Mutating a minibinder against a Streptomyces protein

The target is an effector-associated domain 2-containing protein from Streptomyces, possibly just one domain of it.

Target sequence: MTLFLRLTGELSTLSCMADPQGRAQFASVLGEQLDRPVDLRGTRLREDVVVMVRAALNAPYGDRGLASVVRLLEGAQAAATVERILDEPS

Starting binder: DDDDEDKKKAKKLKRRAKFLIQAAKSLIKRFKENGGDPDVIRVLERALKRLKRLLKKVTAAQKKGKNPDIKKLKEEIKRILKAMISVLAAAN

Here is the predicted structure of the unmutated complex.
Amino acid sequence: MTLFLRLTGELSTLSCMADPQGRAQFASVLGEQLDRPVDLRGTRLREDVVVMVRAALNAPYGDRGLASVVRLLEGAQAAATVERILDEPS
Amino acid sequence: DDDDEDKKKAKKLKRRAKFLIQAAKSLIKRFKENGGDPDVIRVLERALKRLKRLLKKVTAAQKKGKNPDIKKLKEEIKRILKAMISVLAAAN
Repeated sequence: MTLFLRLTGELSTLSCMADPQGRAQFASVLGEQLDRPVDLRGTRLREDVVVMVRAALNAPYGDRGLASVVRLLEGAQAAATVERILDEPS
Repeated sequence: DDDDEDKKKAKKLKRRAKFLIQAAKSLIKRFKENGGDPDVIRVLERALKRLKRLLKKVTAAQKKGKNPDIKKLKEEIKRILKAMISVLAAAN
């Protein structure tokens, strides 16, 4: 399973992703971390998460930036899962 | 118009600051409960205080019918966020 798909699956499980406002707030903080705006449509969970993961993977050190935002907003356990995904050989 | 755009941006920045305040409170609680590094707790508490002060500034400007300085607010939130992330990375 590709890195993109694994991150998308994991982020989709985060409690903040359950509603559009939580996704918008996560994306706002992620955009600050990446120094790039992350603009969501805000209609569908999977679509919004795809946008966030793509933004992170396309930014310099954005994969670790994503983990940092998860650690900040969802805690150490969720961040450890993201970091494990990033550290796995593909 | 420019004033309407600044009002929208200020509202968005207030929500972001409130969201970060809740995150900081949760982190501080978890670090204190788990015997976390007091230096990390101190940095997080300073970040929380800065975020609360920022919210007070925006609210005071809005009560006077004024738009806050959007560039300064964005920069301050960015600096606070980077400080929080940096101290959490060092605590690993």

All structures and binding outcomes here are computed, not measured.

The first trial changes binder residue Asn92 to tyrosine. One would expect Asn92Tyr to bind more weakly than the starting design, which is the current lead. Asn92, in the binder's terminal loop, hydrogen-bonds to target Arg71. The variant cannot be placed on the target with confidence, perhaps because a bulky ring suits this polar spot poorly.

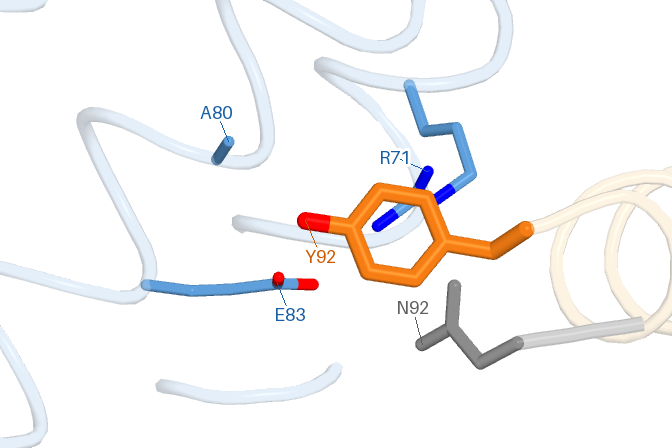
Asn92Tyr near target Arg71, Ala80 and Glu83, with the old side chain gray, the new one orange and target residues blue. In every panel, a dashed line is a polar contact in that particular model; the text goes by what most predictions agree on, which may be fewer bonds.

The binder carrying Lys78Tyr shows a predicted loss of affinity. Lys78, on helix 3, forms a salt bridge with target Asp35. Tyrosine replaces a flexible, charged chain with a rigid ring that may fit badly here, and no reliable binding arrangement emerges.

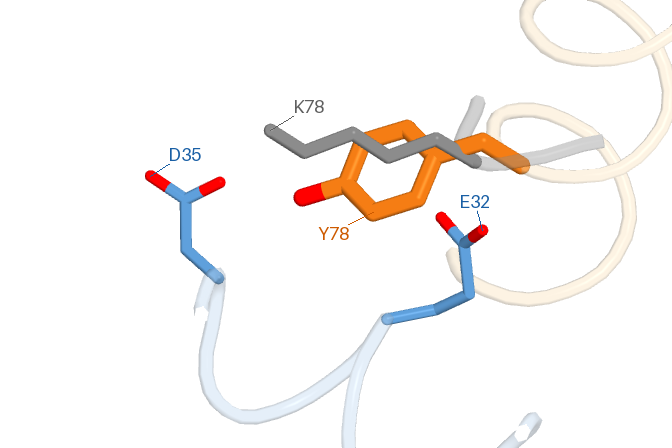
Lys78Tyr near target Glu32 and Asp35.

Swap in Leu81Ala and the design ends up a weaker binder in the model. Leu81, on helix 3, rests against target Val29 and Glu32. Trimming it to a methyl group probably leaves a gap, although the variant's position is too uncertain to confirm this.

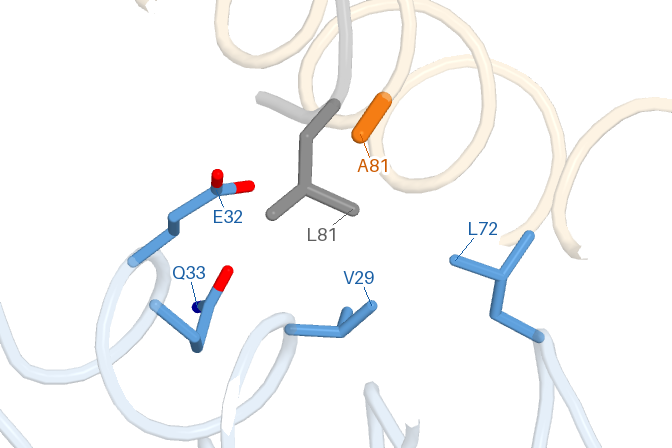
Leu81Ala near target Val29, Glu32, Gln33 and Leu72.

Under Leu27Met, predicted binding is worse. Leu27, on helix 1, only grazes target Arg71 and Leu72, and the variant has no dependable placement. Such marginal contacts do not explain the loss.

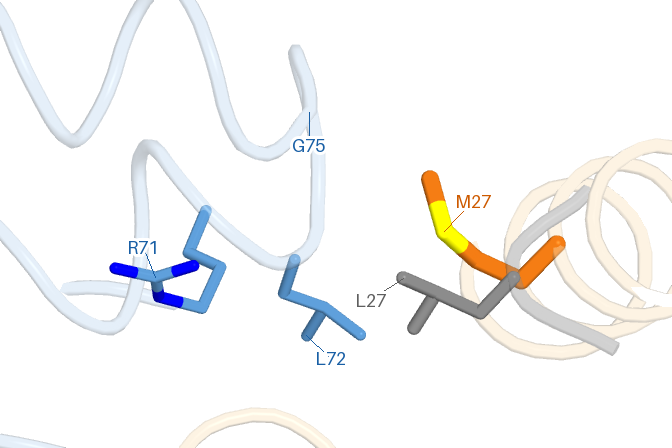
Leu27Met near target Arg71, Leu72 and Gly75.

Per the model, binding after Phe19Ala + Ile85Leu moves downward. Phe19, on helix 1, lies against target Gln25 and Leu73, while Ile85, on helix 3, meets target Ser68. How the variant docks is unclear. Removing the ring or shifting the side-chain branch could each spoil the packing. After this trial the starting design remains the lead.

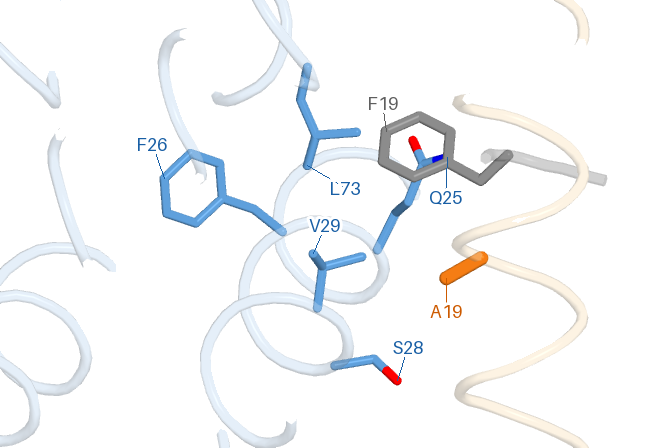
Phe19Ala near target Gln25, Phe26, Val29 and Leu73.

The Lys74His variant's affinity is estimated to be higher than that of the current lead. Lys74, on helix 3, hardly reaches target Glu32, whereas histidine both packs against it and hydrogen-bonds to it. The compact polar ring seems better placed than the long lysine. Binder Lys82 also gains hydrogen bonds to target Gln33, and binder Leu88 settles against target Arg71. This variant becomes the lead.

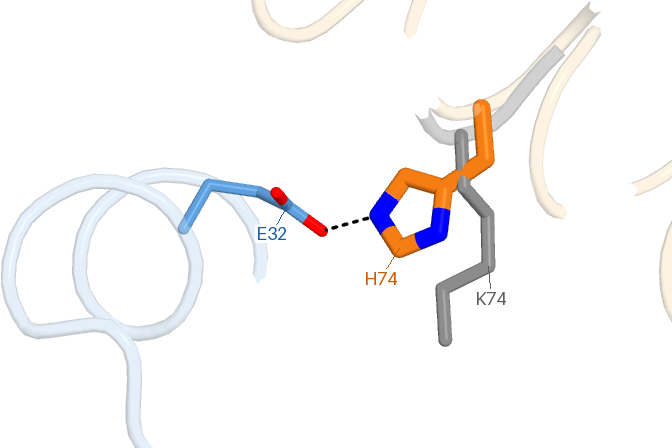
Lys74His beside target Glu32.

One would expect Phe19Tyr + Asn92Asp to bind more tightly than the current lead. Phe19 touches target Gln25, Val29 and Leu73; tyrosine keeps only Gln25, while binder Leu20 gains packing with target Val29. Asp92 turns a faint contact with target Arg71 into a salt bridge, though it sits near the like charge of target Glu83. Binder Lys82 loses its hydrogen bond to the side chain of target Gln33. Neither mutation can be credited alone, and both are kept.

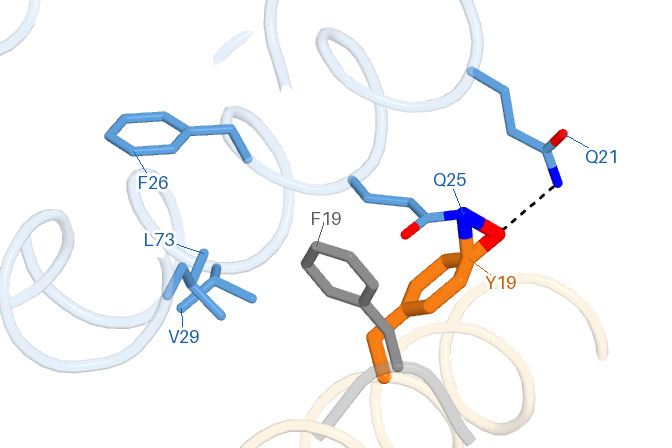
Phe19Tyr near target Gln21, Gln25, Val29 and Leu73.

The binder carrying Leu20Ile shows a loss of computed affinity. Leu20, on helix 1, packs against target Val29, which isoleucine only brushes. Branching closer to the backbone apparently shortens its reach. New hydrogen bonds, from binder Arg16 to the target Ser28 backbone and from the binder Lys78 backbone to target Glu32, do not compensate, so leucine stays.

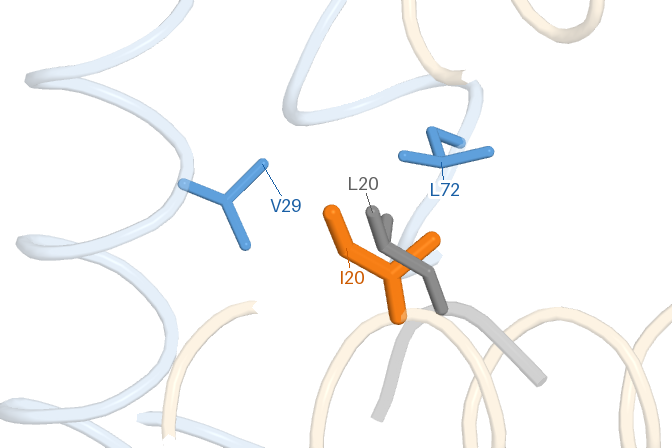
Leu20Ile near target Val29 and Leu72.

Swap in Asp92Glu and the design is predicted to bind much like the current lead. The longer acid leans on target Arg71 without a salt bridge, but also escapes the nearby charge of target Glu83. These effects may cancel, or the bridge may matter little. Aspartate is retained.

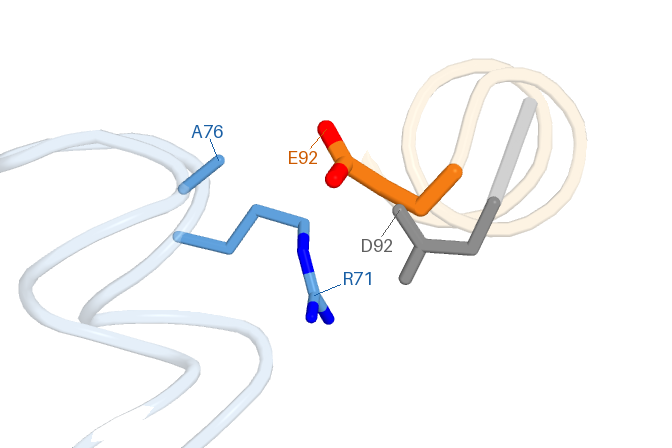
Asp92Glu near target Arg71 and Ala76.

Under Arg16Ala, modelled binding is better. Arg16, on helix 1, packs against and hydrogen-bonds to target Ser28 and forms a salt bridge with target Glu32. Alanine merely sits against Glu32. However, binder Tyr19 now reaches target Ala24 and Ser28, and binder Lys12 pairs with target Asp39. Removing a large side chain may let the helix seat more snugly, outweighing its lost bonds. Ala16 joins the lead.

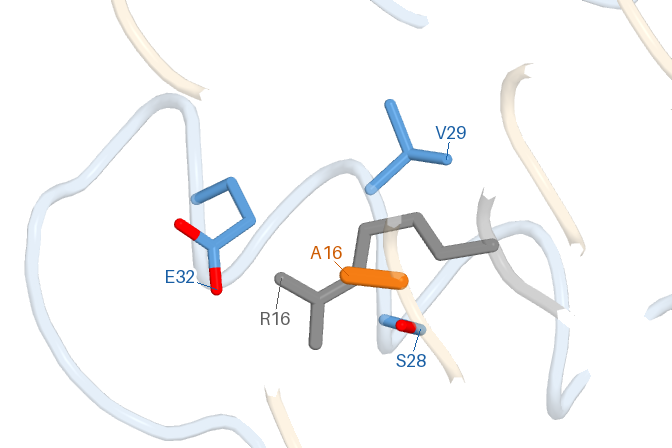
Arg16Ala near target Ser28, Val29 and Glu32.

Per the model, binding after Asn34Ala falls below that of the current lead. Neither residue at this helix 1 position makes a lasting contact with the target, yet the interface shifts. Binder Arg15 moves onto target Ala24, Gln25 and Ser28, while Tyr19 loses target Ala24 and Ser28, and Ala16 loses target Glu32. The contacts do not reveal why a distant change does this. Asn34 stays.

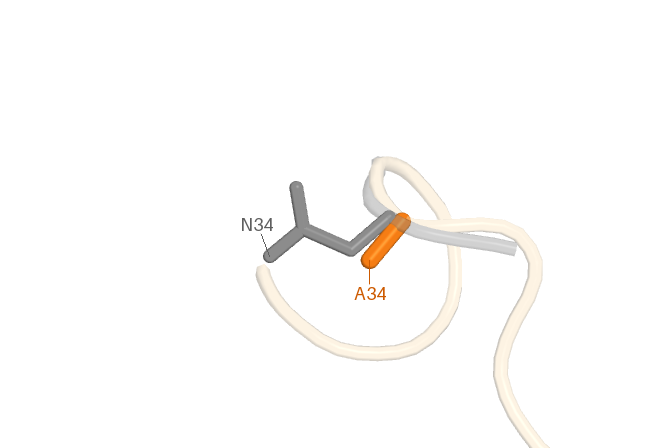
Asn34Ala, with the old binder overlaid on the new pose and no target residue near enough to draw.

The affinity of Lys12Ile + Ile77Glu is estimated to be lower than the current lead's. On helix 1, Ile12 trades the salt bridge with target Asp39 for packing against target Ser28. On helix 3, Glu77 touches target Glu32 as isoleucine did, but brings two negative charges together. Binder Arg15 again moves in as Ala16 and Tyr19 lose contacts. Repulsion is a plausible contributor, though it is not isolated, and the pair is dropped.

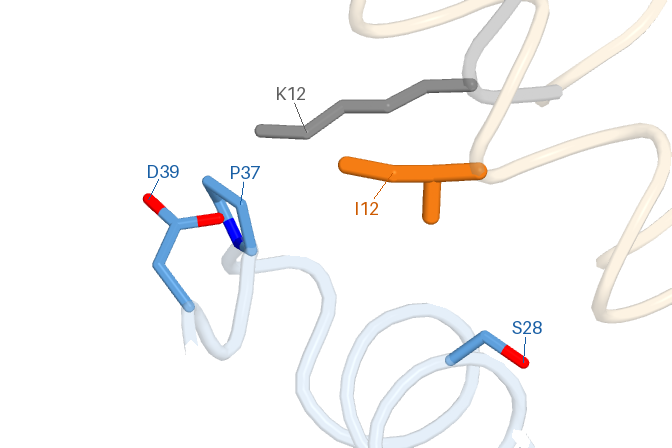
Lys12Ile near target Ser28, Pro37 and Asp39.

One would expect Lys12His + Leu13Ala to bind more weakly than the current lead. His12 packs against and hydrogen-bonds to target Asp39 in place of the salt bridge. Position 13, also on helix 1, only skims target Glu32 with either residue. The same shift toward binder Arg15 recurs, suggesting that this arrangement is less favorable. Neither mutation is kept.

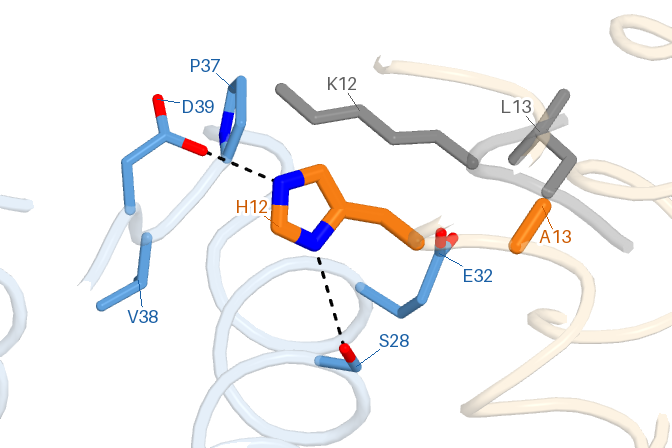
Lys12His + Leu13Ala near target Ser28, Glu32, Pro37 and Asp39.

The binder carrying Arg15Gln shows a predicted gain in affinity. Both side chains make only glancing contact with target Ser28, so direct contacts do not account for it. Conceivably, the shorter, neutral glutamine discourages the shifted arrangement in which arginine displaces Tyr19. Gln15 is carried forward.

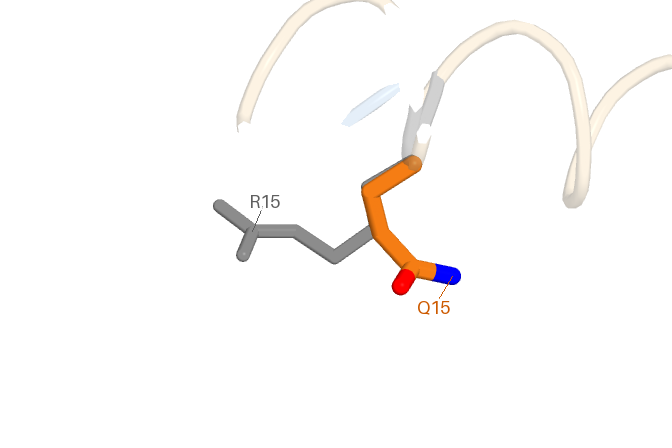
Arg15Gln, with no target residue near enough to draw.

Swap in Lys12Arg + Lys78Gln and the design ends up a stronger binder in the model. Arg12 lies against target Pro37 instead of pairing with target Asp39. Gln78 gives up the salt bridge with target Asp35 and hydrogen-bonds to both the backbone and side chain of target Glu32, a task suited to a flexible amide. The mutations' shares are unknown, but neither salt bridge appears essential. Both mutations enter the lead.

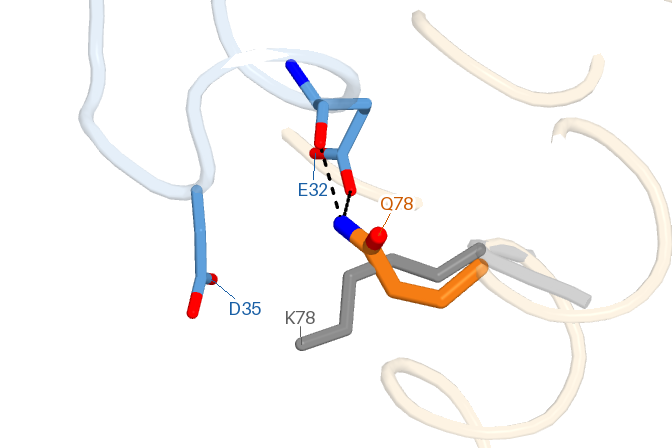
Lys78Gln near target Glu32 and Asp35.

Under Tyr19Met, predicted binding is worse. Tyr19 covers target Ala24, Gln25 and Ser28, and its backbone hydrogen-bonds to Gln25. Methionine loses that bond and packs against target Gln25, Val29 and Leu73, much as phenylalanine did. Binder Gln15 gains a hydrogen bond to target Ser28, and Ala16 moves from target Glu32 to Ser28 and Val29. A broad ring seems to suit this helix surface better than a slender chain, and Tyr19 stays.

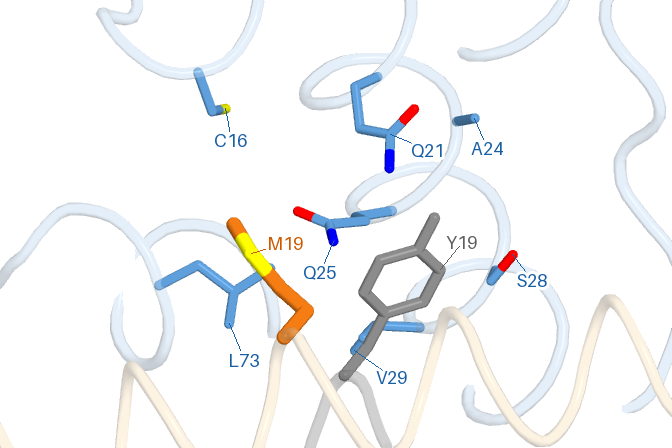
Tyr19Met near target Ala24, Gln25, Ser28, Val29 and Leu73.

The best design overall carries Lys12Arg + Arg15Gln + Ala at position 16 (Arg16Ala) + Phe19Tyr + Lys74His + Lys78Gln + Asn92Asp. It is predicted to bind far better than the start, with a confidently modelled interface.

Final binder: DDDDEDKKKAKRLKQAAKYLIQAAKSLIKRFKENGGDPDVIRVLERALKRLKRLLKKVTAAQKKGKNPDIKKLHEEIQRILKAMISVLAAAD

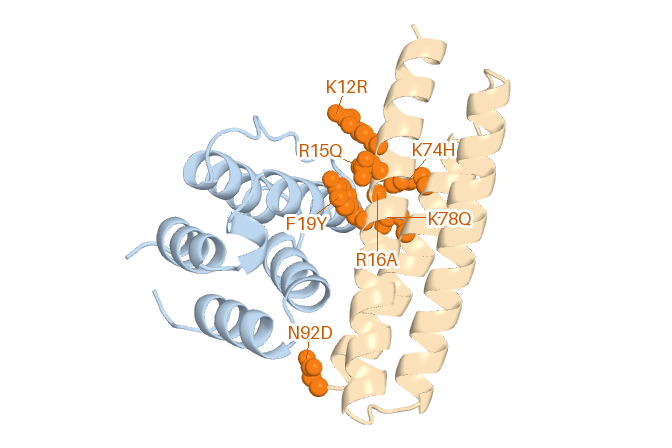
The final complex, with the target pale blue, the binder pale orange and side chains that differ from the start as orange spheres.

Against this target, the predictions favor a hydrophobic center with polar edges. On helix 1, they prefer tyrosine at 19 over target Ala24, Gln25 and Ser28, leucine at 20 against target Val29, a small residue at 16 and glutamine at 15. On helix 3, Ile77 and Leu81 rest on target Glu32, while Met84, Ile85 and Leu88 cover target Ser68, Arg71 and Leu72; Met84 and Leu88 were never varied.

At the edges, the predictions favor hydrogen-bonding side chains near target Glu32 and Asp35: Gln78 bonds to the former, and His74 ends up bonding to the latter. Either acid serves at 92 beside target Arg71, and Arg12 meets target Pro37. The support for Arg12, Gln78 and an acid at 92 comes from paired mutations.

The predictions disfavor tyrosine at 78 or 92, alanine at 81 or 34, isoleucine at 20, methionine at 19 or 27, and possibly an acid facing target Glu32. Overall, they appear to reward close fit more than extra salt bridges.